# Fitting an antibody to an acidic surface of a DUF1902 protein

The surface this binder covers consists of a helix, a neighbouring strand and short stretches of loop. Hydrophobic side chains lie where helix and strand meet, bordered by glutamates and aspartates. The target is a DUF1902 domain-containing protein from Alphaproteobacteria, and the binder is an antibody Fv with a heavy chain (HC) and a light chain (LC). All structures and binding effects described here are computed, not measured.

Target sequence: MSSYTVHARWDPTSATWWTDGEDIPGLTCQADSFEELVDVIFELGPELLRDNGIEPLGQSVEINVVAERRATACIAA

Starting design: VH: QVQLKQSGPGLVQPGGSLSITCTVSGFSSENLGDHWVRQSPGKGLEWLGVISSDGDTDYNTPFTSRLSINKDNSKSQVFFKMNSLQSNDTAIYYCARTIRSRRSPLDYWGQGTLVTVSA VL: DIQMTQSPVILSVSPGERVSFSCRASQSLSLRLHWYQQRTNGSPRLLIKYRSFLQSGIPSRFSGSGSGTDFTLSINSVESEDIADYYCQQSKSDPLTFGAGTKLELK

Numbering is sequential along each chain and follows no antibody scheme. Binder residues carry an HC or LC label, and unlabelled residues belong to the target.

At the start, LC L31, LC Y50 and LC F53 cover the hydrophobic patch around target C29, V40 and L44. Serines and basic residues meet the acidic border of D32, E36, D39, E43 and E47. Each candidate is built on the current lead and compared with it, beginning with the starting design.

## Candidate 1: LC L29I/L31V

Two CDR-L1 leucines become beta-branched residues. LC L29 only grazes E36, while LC L31 rests against C29, Q30, A31 and V40.

Predicted binding is sharply reduced, and the model finds no reliable bound arrangement. Valine may be too short to cover the patch, or branching near the backbone may distort the loop. The two effects cannot be separated here.

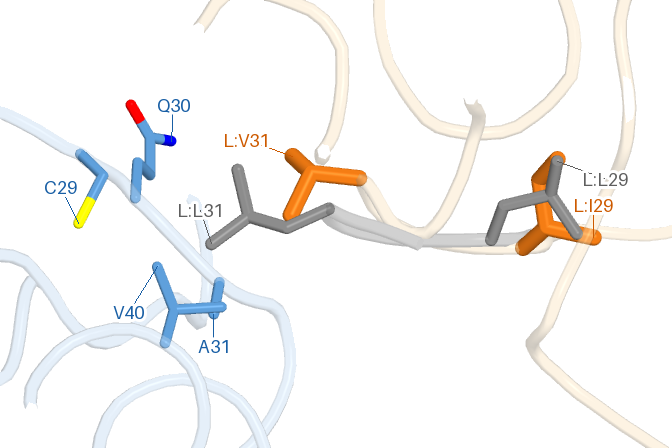
LC L29I/L31V laid onto the earlier design's pose, with old side chains in gray, new ones in orange and target C29, Q30, A31 and V40 in blue. Dashes in these pictures mark polar contacts in a single prediction; only those that persist from model to model count as bonds in the text.

## Candidate 2: HC R100E

This replacement reverses a charge in CDR-H3, where HC R100 lies against E43 and hydrogen-bonds to its backbone.

The calculation strongly disfavors it. No dependable complex emerges, plausibly because glutamate cannot donate that hydrogen bond and brings negative charge toward E43 and E47.

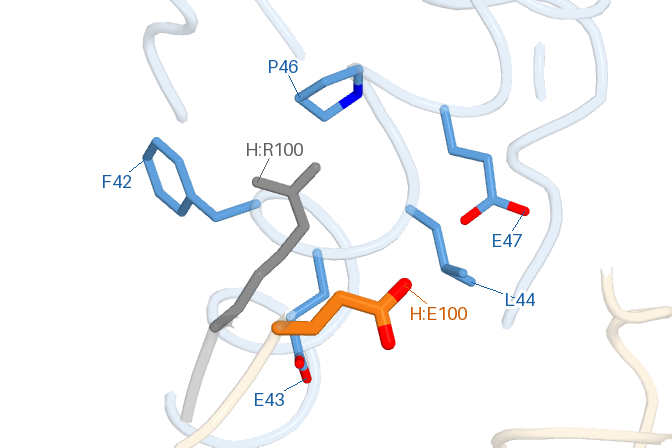
HC R100E laid onto the earlier design's pose, with target F42, E43, L44, P46 and E47.

## Candidate 3: HC R100K/LC Y50W

Lysine replaces HC R100 beside E43. Tryptophan replaces LC Y50, a CDR-L2 residue that contacts V40 and L44 and hydrogen-bonds to E43.

By the model, this candidate is less likely to bind, and its placement on the target is uncertain. Both replacements look conservative, but lysine lacks arginine's flat guanidinium group, and tryptophan adds bulk while dropping the hydroxyl. Either difference could matter.

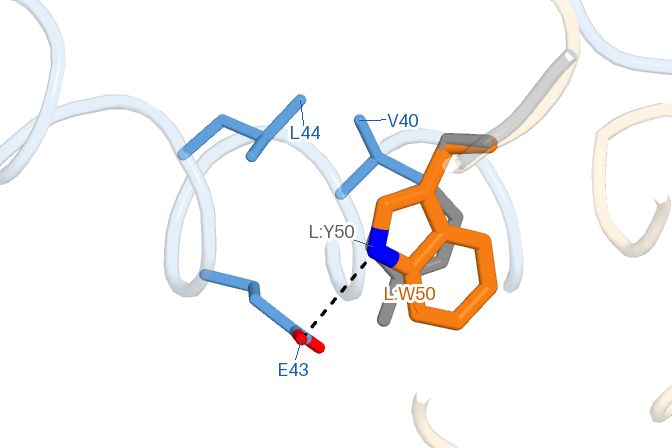
LC Y50W with target V40, E43 and L44.

## Candidate 4: HC S28L/D107A

HC S28 in CDR-H1 becomes leucine, and HC D107 in CDR-H3 becomes alanine. Neither original residue makes lasting contact with the target.

Predicted binding is improved, and this candidate becomes the current lead. The new residues also stay off the target, so contacts do not explain the gain. Removing a negative charge might ease long-range repulsion or alter the shape of CDR-H3, but neither replacement is tested alone.

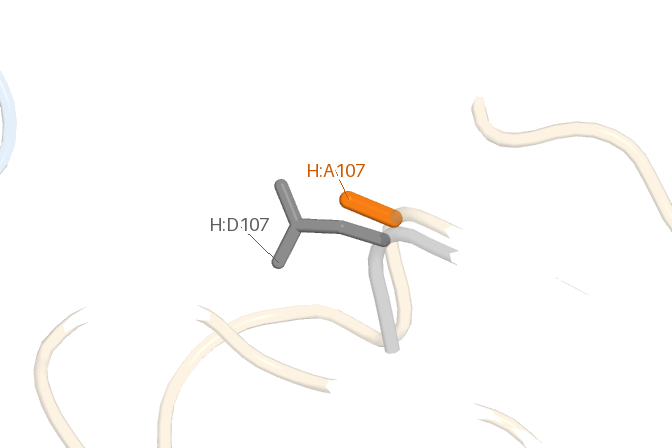
HC D107A, with no target residue near enough to be drawn.

## Candidate 5: LC R32F/R51K

Two arginines are replaced. LC R32 in CDR-L1 forms a salt bridge with D39, and LC R51 in CDR-L2 hydrogen-bonds to the backbone of Q30.

The pair is predicted to be helpful and joins HC S28L/D107A in the current lead. LC F32 leans on E36, while LC K51 only brushes Q30. Elsewhere, HC R103 gains a salt bridge with E36, and LC L31 loses its contact with Q30. The new packing and ion pair may together outweigh what is given up, which suggests that even an acidic target does not need every arginine.

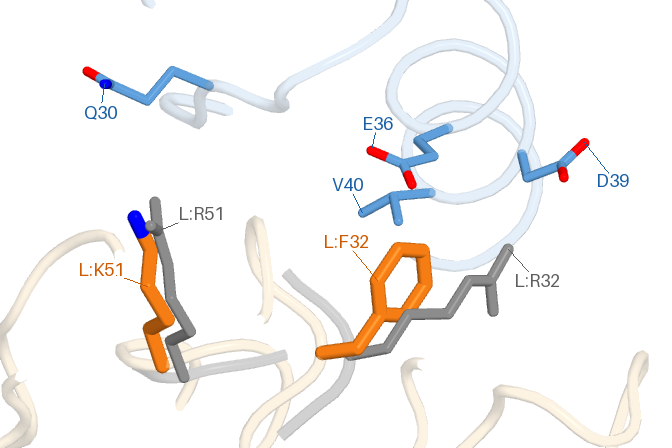
LC R32F/R51K with target Q30, E36, D39 and V40.

## Candidate 6: HC S104D

HC S104 in CDR-H3, a hydrogen-bond partner of E43, becomes aspartate.

The model rates this candidate far less likely to bind and cannot place it with confidence. A serine hydroxyl can donate a hydrogen bond to a carboxylate, whereas a second carboxylate would probably repel it.

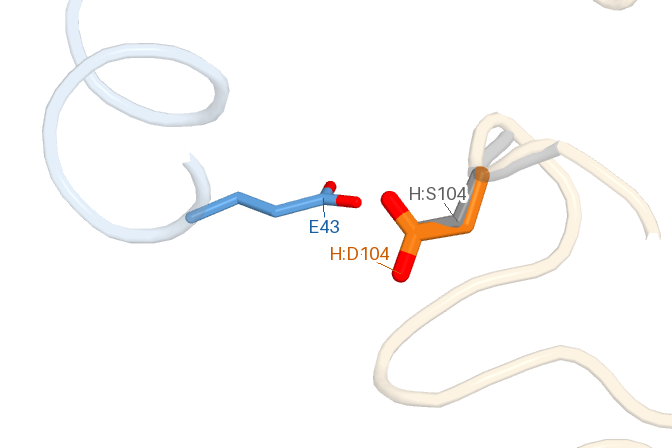
HC S104D laid onto the earlier design's pose, with target E43.

## Candidate 7: HC R100N

In the current lead, HC R100 still rests against E43. Here it becomes the shorter, neutral asparagine.

Predicted binding is greatly reduced. Yet HC N100 keeps the contact with E43 and adds a hydrogen bond to it, so direct contacts do not account for the loss. Arginine's positive charge and reach near the acidic helix may be worth more than that bond.

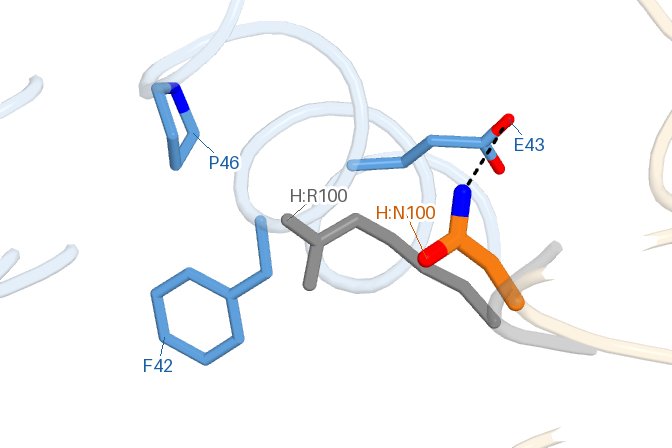
HC R100N with target F42, E43 and P46.

## Candidate 8: LC K92N

Asparagine replaces LC K92, the CDR-L3 residue that forms a salt bridge with E36.

This replacement is disfavored by the calculation. LC N92 scarcely reaches E36, and the missing ion pair is the likely cost.

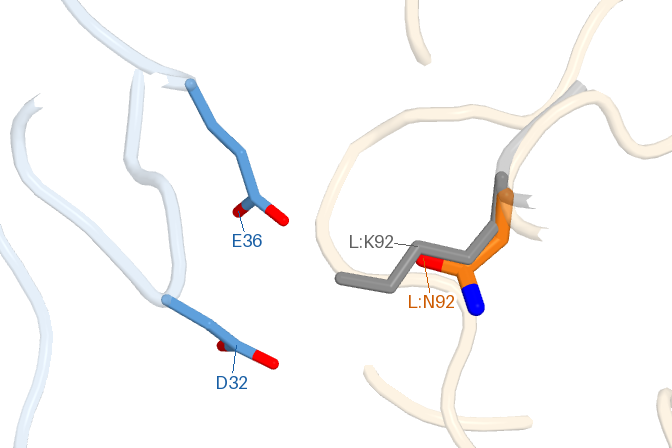
LC K92N with target D32 and E36.

## Candidate 9: LC S30D

LC S30 in CDR-L1 sits against D32 and hydrogen-bonds both to its backbone and to E36. It becomes aspartate.

The change is predicted to be very harmful. LC D30 keeps the backbone bond and touches A31 and D32, but its charge lies close to those of D32 and E36. LC S28 loses its hydrogen bond to D32, and LC F53 parts from C29. Repulsion and these losses probably outweigh two gains: a salt bridge from LC K92 to D32 and renewed contact between LC L31 and Q30.

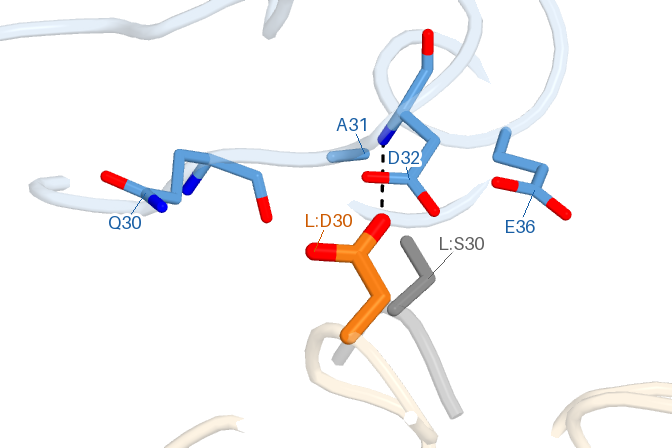
LC S30D with target Q30, A31, D32 and E36.

## Candidate 10: HC R100W

HC R100, lying against E43, is exchanged for the large aromatic side chain of tryptophan.

The calculation heavily disfavors the exchange. HC W100 touches F42 as well as E43, and LC K92 gains a salt bridge with D32, so the contacts alone would suggest otherwise. Acidic, neutral polar and aromatic replacements at HC position 100 all fare poorly, and loss of the positive charge is a plausible common cause.

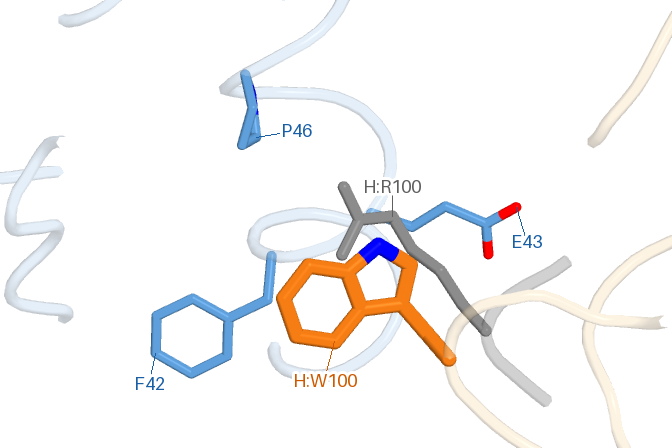
HC R100W with target F42, E43 and P46.

## Candidate 11: HC I99K/LC L31F

HC I99 in CDR-H3, which only skims E43, becomes lysine. LC L31, in contact with C29, A31 and V40, becomes phenylalanine.

Predicted binding is reduced. HC K99 forms a salt bridge with E47, and LC F31 contacts C29, Q30 and V40. The hold on D32 changes: LC S28 loses its hydrogen bond, and LC S30 trades its backbone bond and packing for a different hydrogen bond to that residue. The larger ring may shift CDR-L1, although the lysine could also contribute.

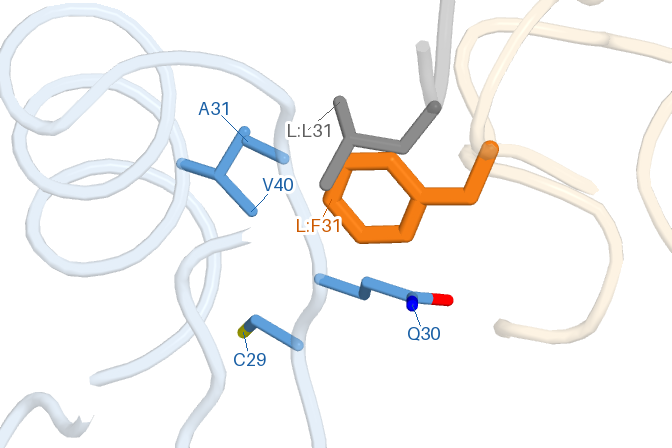
LC L31F with target C29, Q30, A31 and V40.

## Candidate 12: LC F53L/K92R

LC F53 in CDR-L2, which spans C29 and L44, becomes leucine. LC K92, paired with E36, becomes arginine.

By the model, the result is much less likely to bind. LC L53 retains L44 but no longer reaches C29, while LC R92 forms salt bridges with both D32 and E36. Thinner coverage of the hydrophobic patch is a reasonable explanation, though a cost from the arginine cannot be excluded.

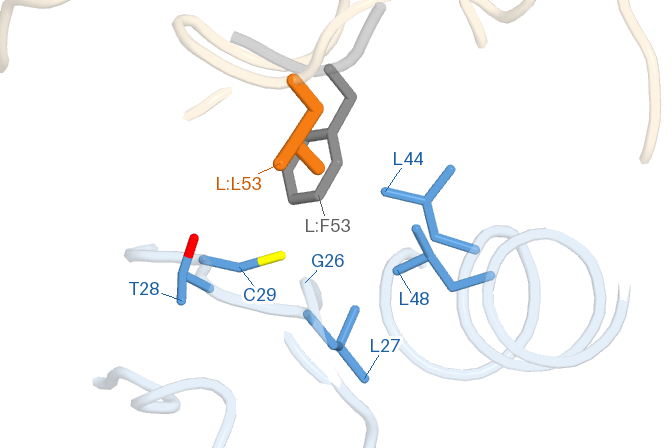
LC F53L with target G26, L27, T28, C29, L44 and L48.

## Candidate 13: HC I99L/LC Y50D

Leucine replaces HC I99, which has only marginal contact with E43. Aspartate replaces LC Y50, which lies across V40, E43 and L44 and hydrogen-bonds to E43.

Together they are predicted to be severely harmful, and no trustworthy bound structure results. The aspartate is the likelier cause, since it removes a ring from the patch and puts an acid near E43, but its effect is not isolated.

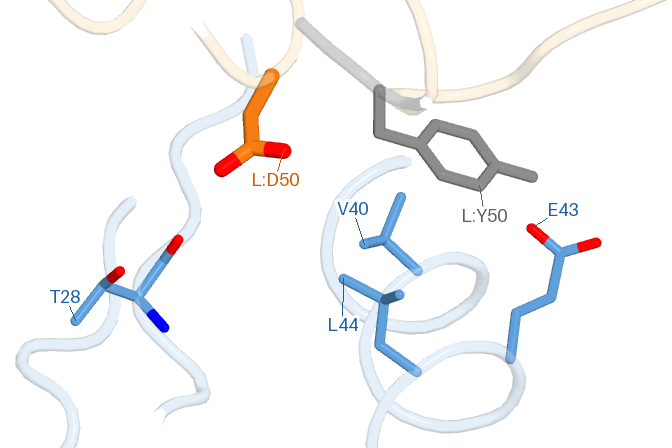
LC Y50D with target T28, V40, E43 and L44.

## Candidate 14: LC K49H

Histidine replaces LC K49, a framework residue that rests on L44 and forms a salt bridge with E47.

The calculation disfavors this candidate. LC H49 still touches L44 and hydrogen-bonds to E47, and LC L31 regains contact with Q30. Histidine is mostly uncharged at neutral pH, so its hydrogen bond is probably a poor substitute for the ion pair.

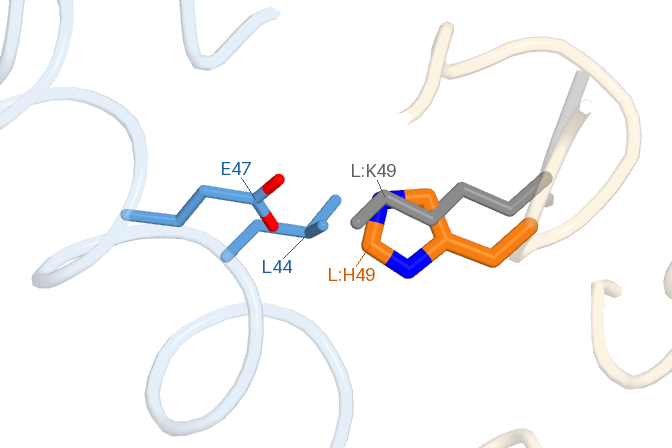
LC K49H with target L44 and E47.

## Candidate 15: LC L29A

LC L29 has no persistent target contact in the current lead. It is trimmed to alanine.

Predicted binding is improved, and the replacement is kept. LC A29 makes no persistent contact either, so the interface offers no direct explanation. A smaller side chain may let CDR-L1 settle in a way that suits the neighbouring residues that do touch the target.

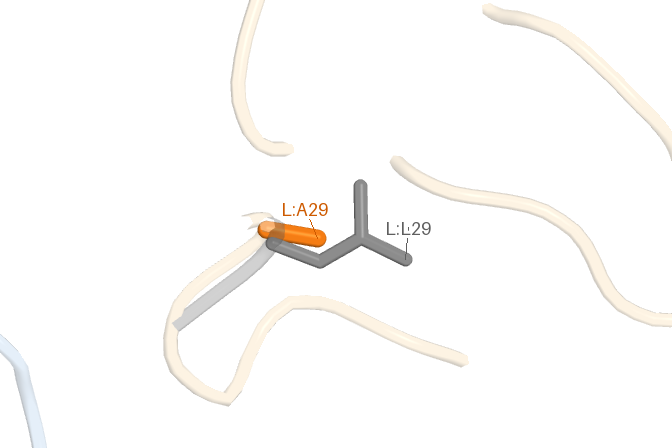
LC L29A, with no target residue close enough to appear.

## The resulting design

Candidate 15 is the best design overall, carrying HC S28L/D107A and LC L29A/R32F/R51K. By the model, it is far more likely to bind than the starting design, although confidence in its predicted interface is only moderate.

Final design: VH: QVQLKQSGPGLVQPGGSLSITCTVSGFLSENLGDHWVRQSPGKGLEWLGVISSDGDTDYNTPFTSRLSINKDNSKSQVFFKMNSLQSNDTAIYYCARTIRSRRSPLAYWGQGTLVTVSA VL: DIQMTQSPVILSVSPGERVSFSCRASQSASLFLHWYQQRTNGSPRLLIKYKSFLQSGIPSRFSGSGSGTDFTLSINSVESEDIADYYCQQSKSDPLTFGAGTKLELK

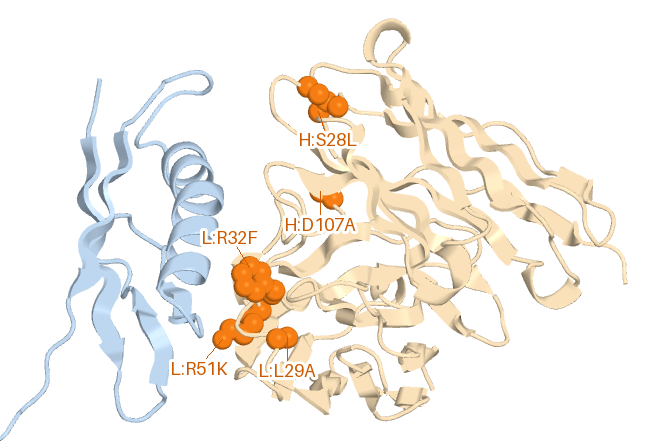
The whole final complex, with the target in pale blue, the binder in pale orange and side chains that differ from the start as orange spheres.

## What this target wants from a binder

Over the hydrophobic patch, the predictions favor leucine and aromatic rings: LC L31 on C29, A31 and V40, LC Y50 on V40, E43 and L44, and LC F53 on L27, C29 and L44. Every candidate that alters one of these three is disfavored, though each also carries a second replacement. LC F32, favored together with LC K51, extends the cover across E36 and V40.

Along the acidic border, they favor long, positively charged side chains: HC R100 at E43, LC K49 at E47, and LC K92 at E36, where HC R103 also pairs. Small hydrogen-bond donors complete the border, with HC S104 at E43, LC S28 at D32, and LC S30 at D32 and E36. Away from direct contact, LC A29 and the pair HC L28/A107 are favored for reasons that remain uncertain.

The predictions argue against placing acids next to D32, E36 or E43, and against removing the charge of HC R100, LC K49 or LC K92. They also give little reason to pursue extra contacts for their own sake, since several candidates gain a salt bridge or hydrogen bond while their predicted binding is reduced.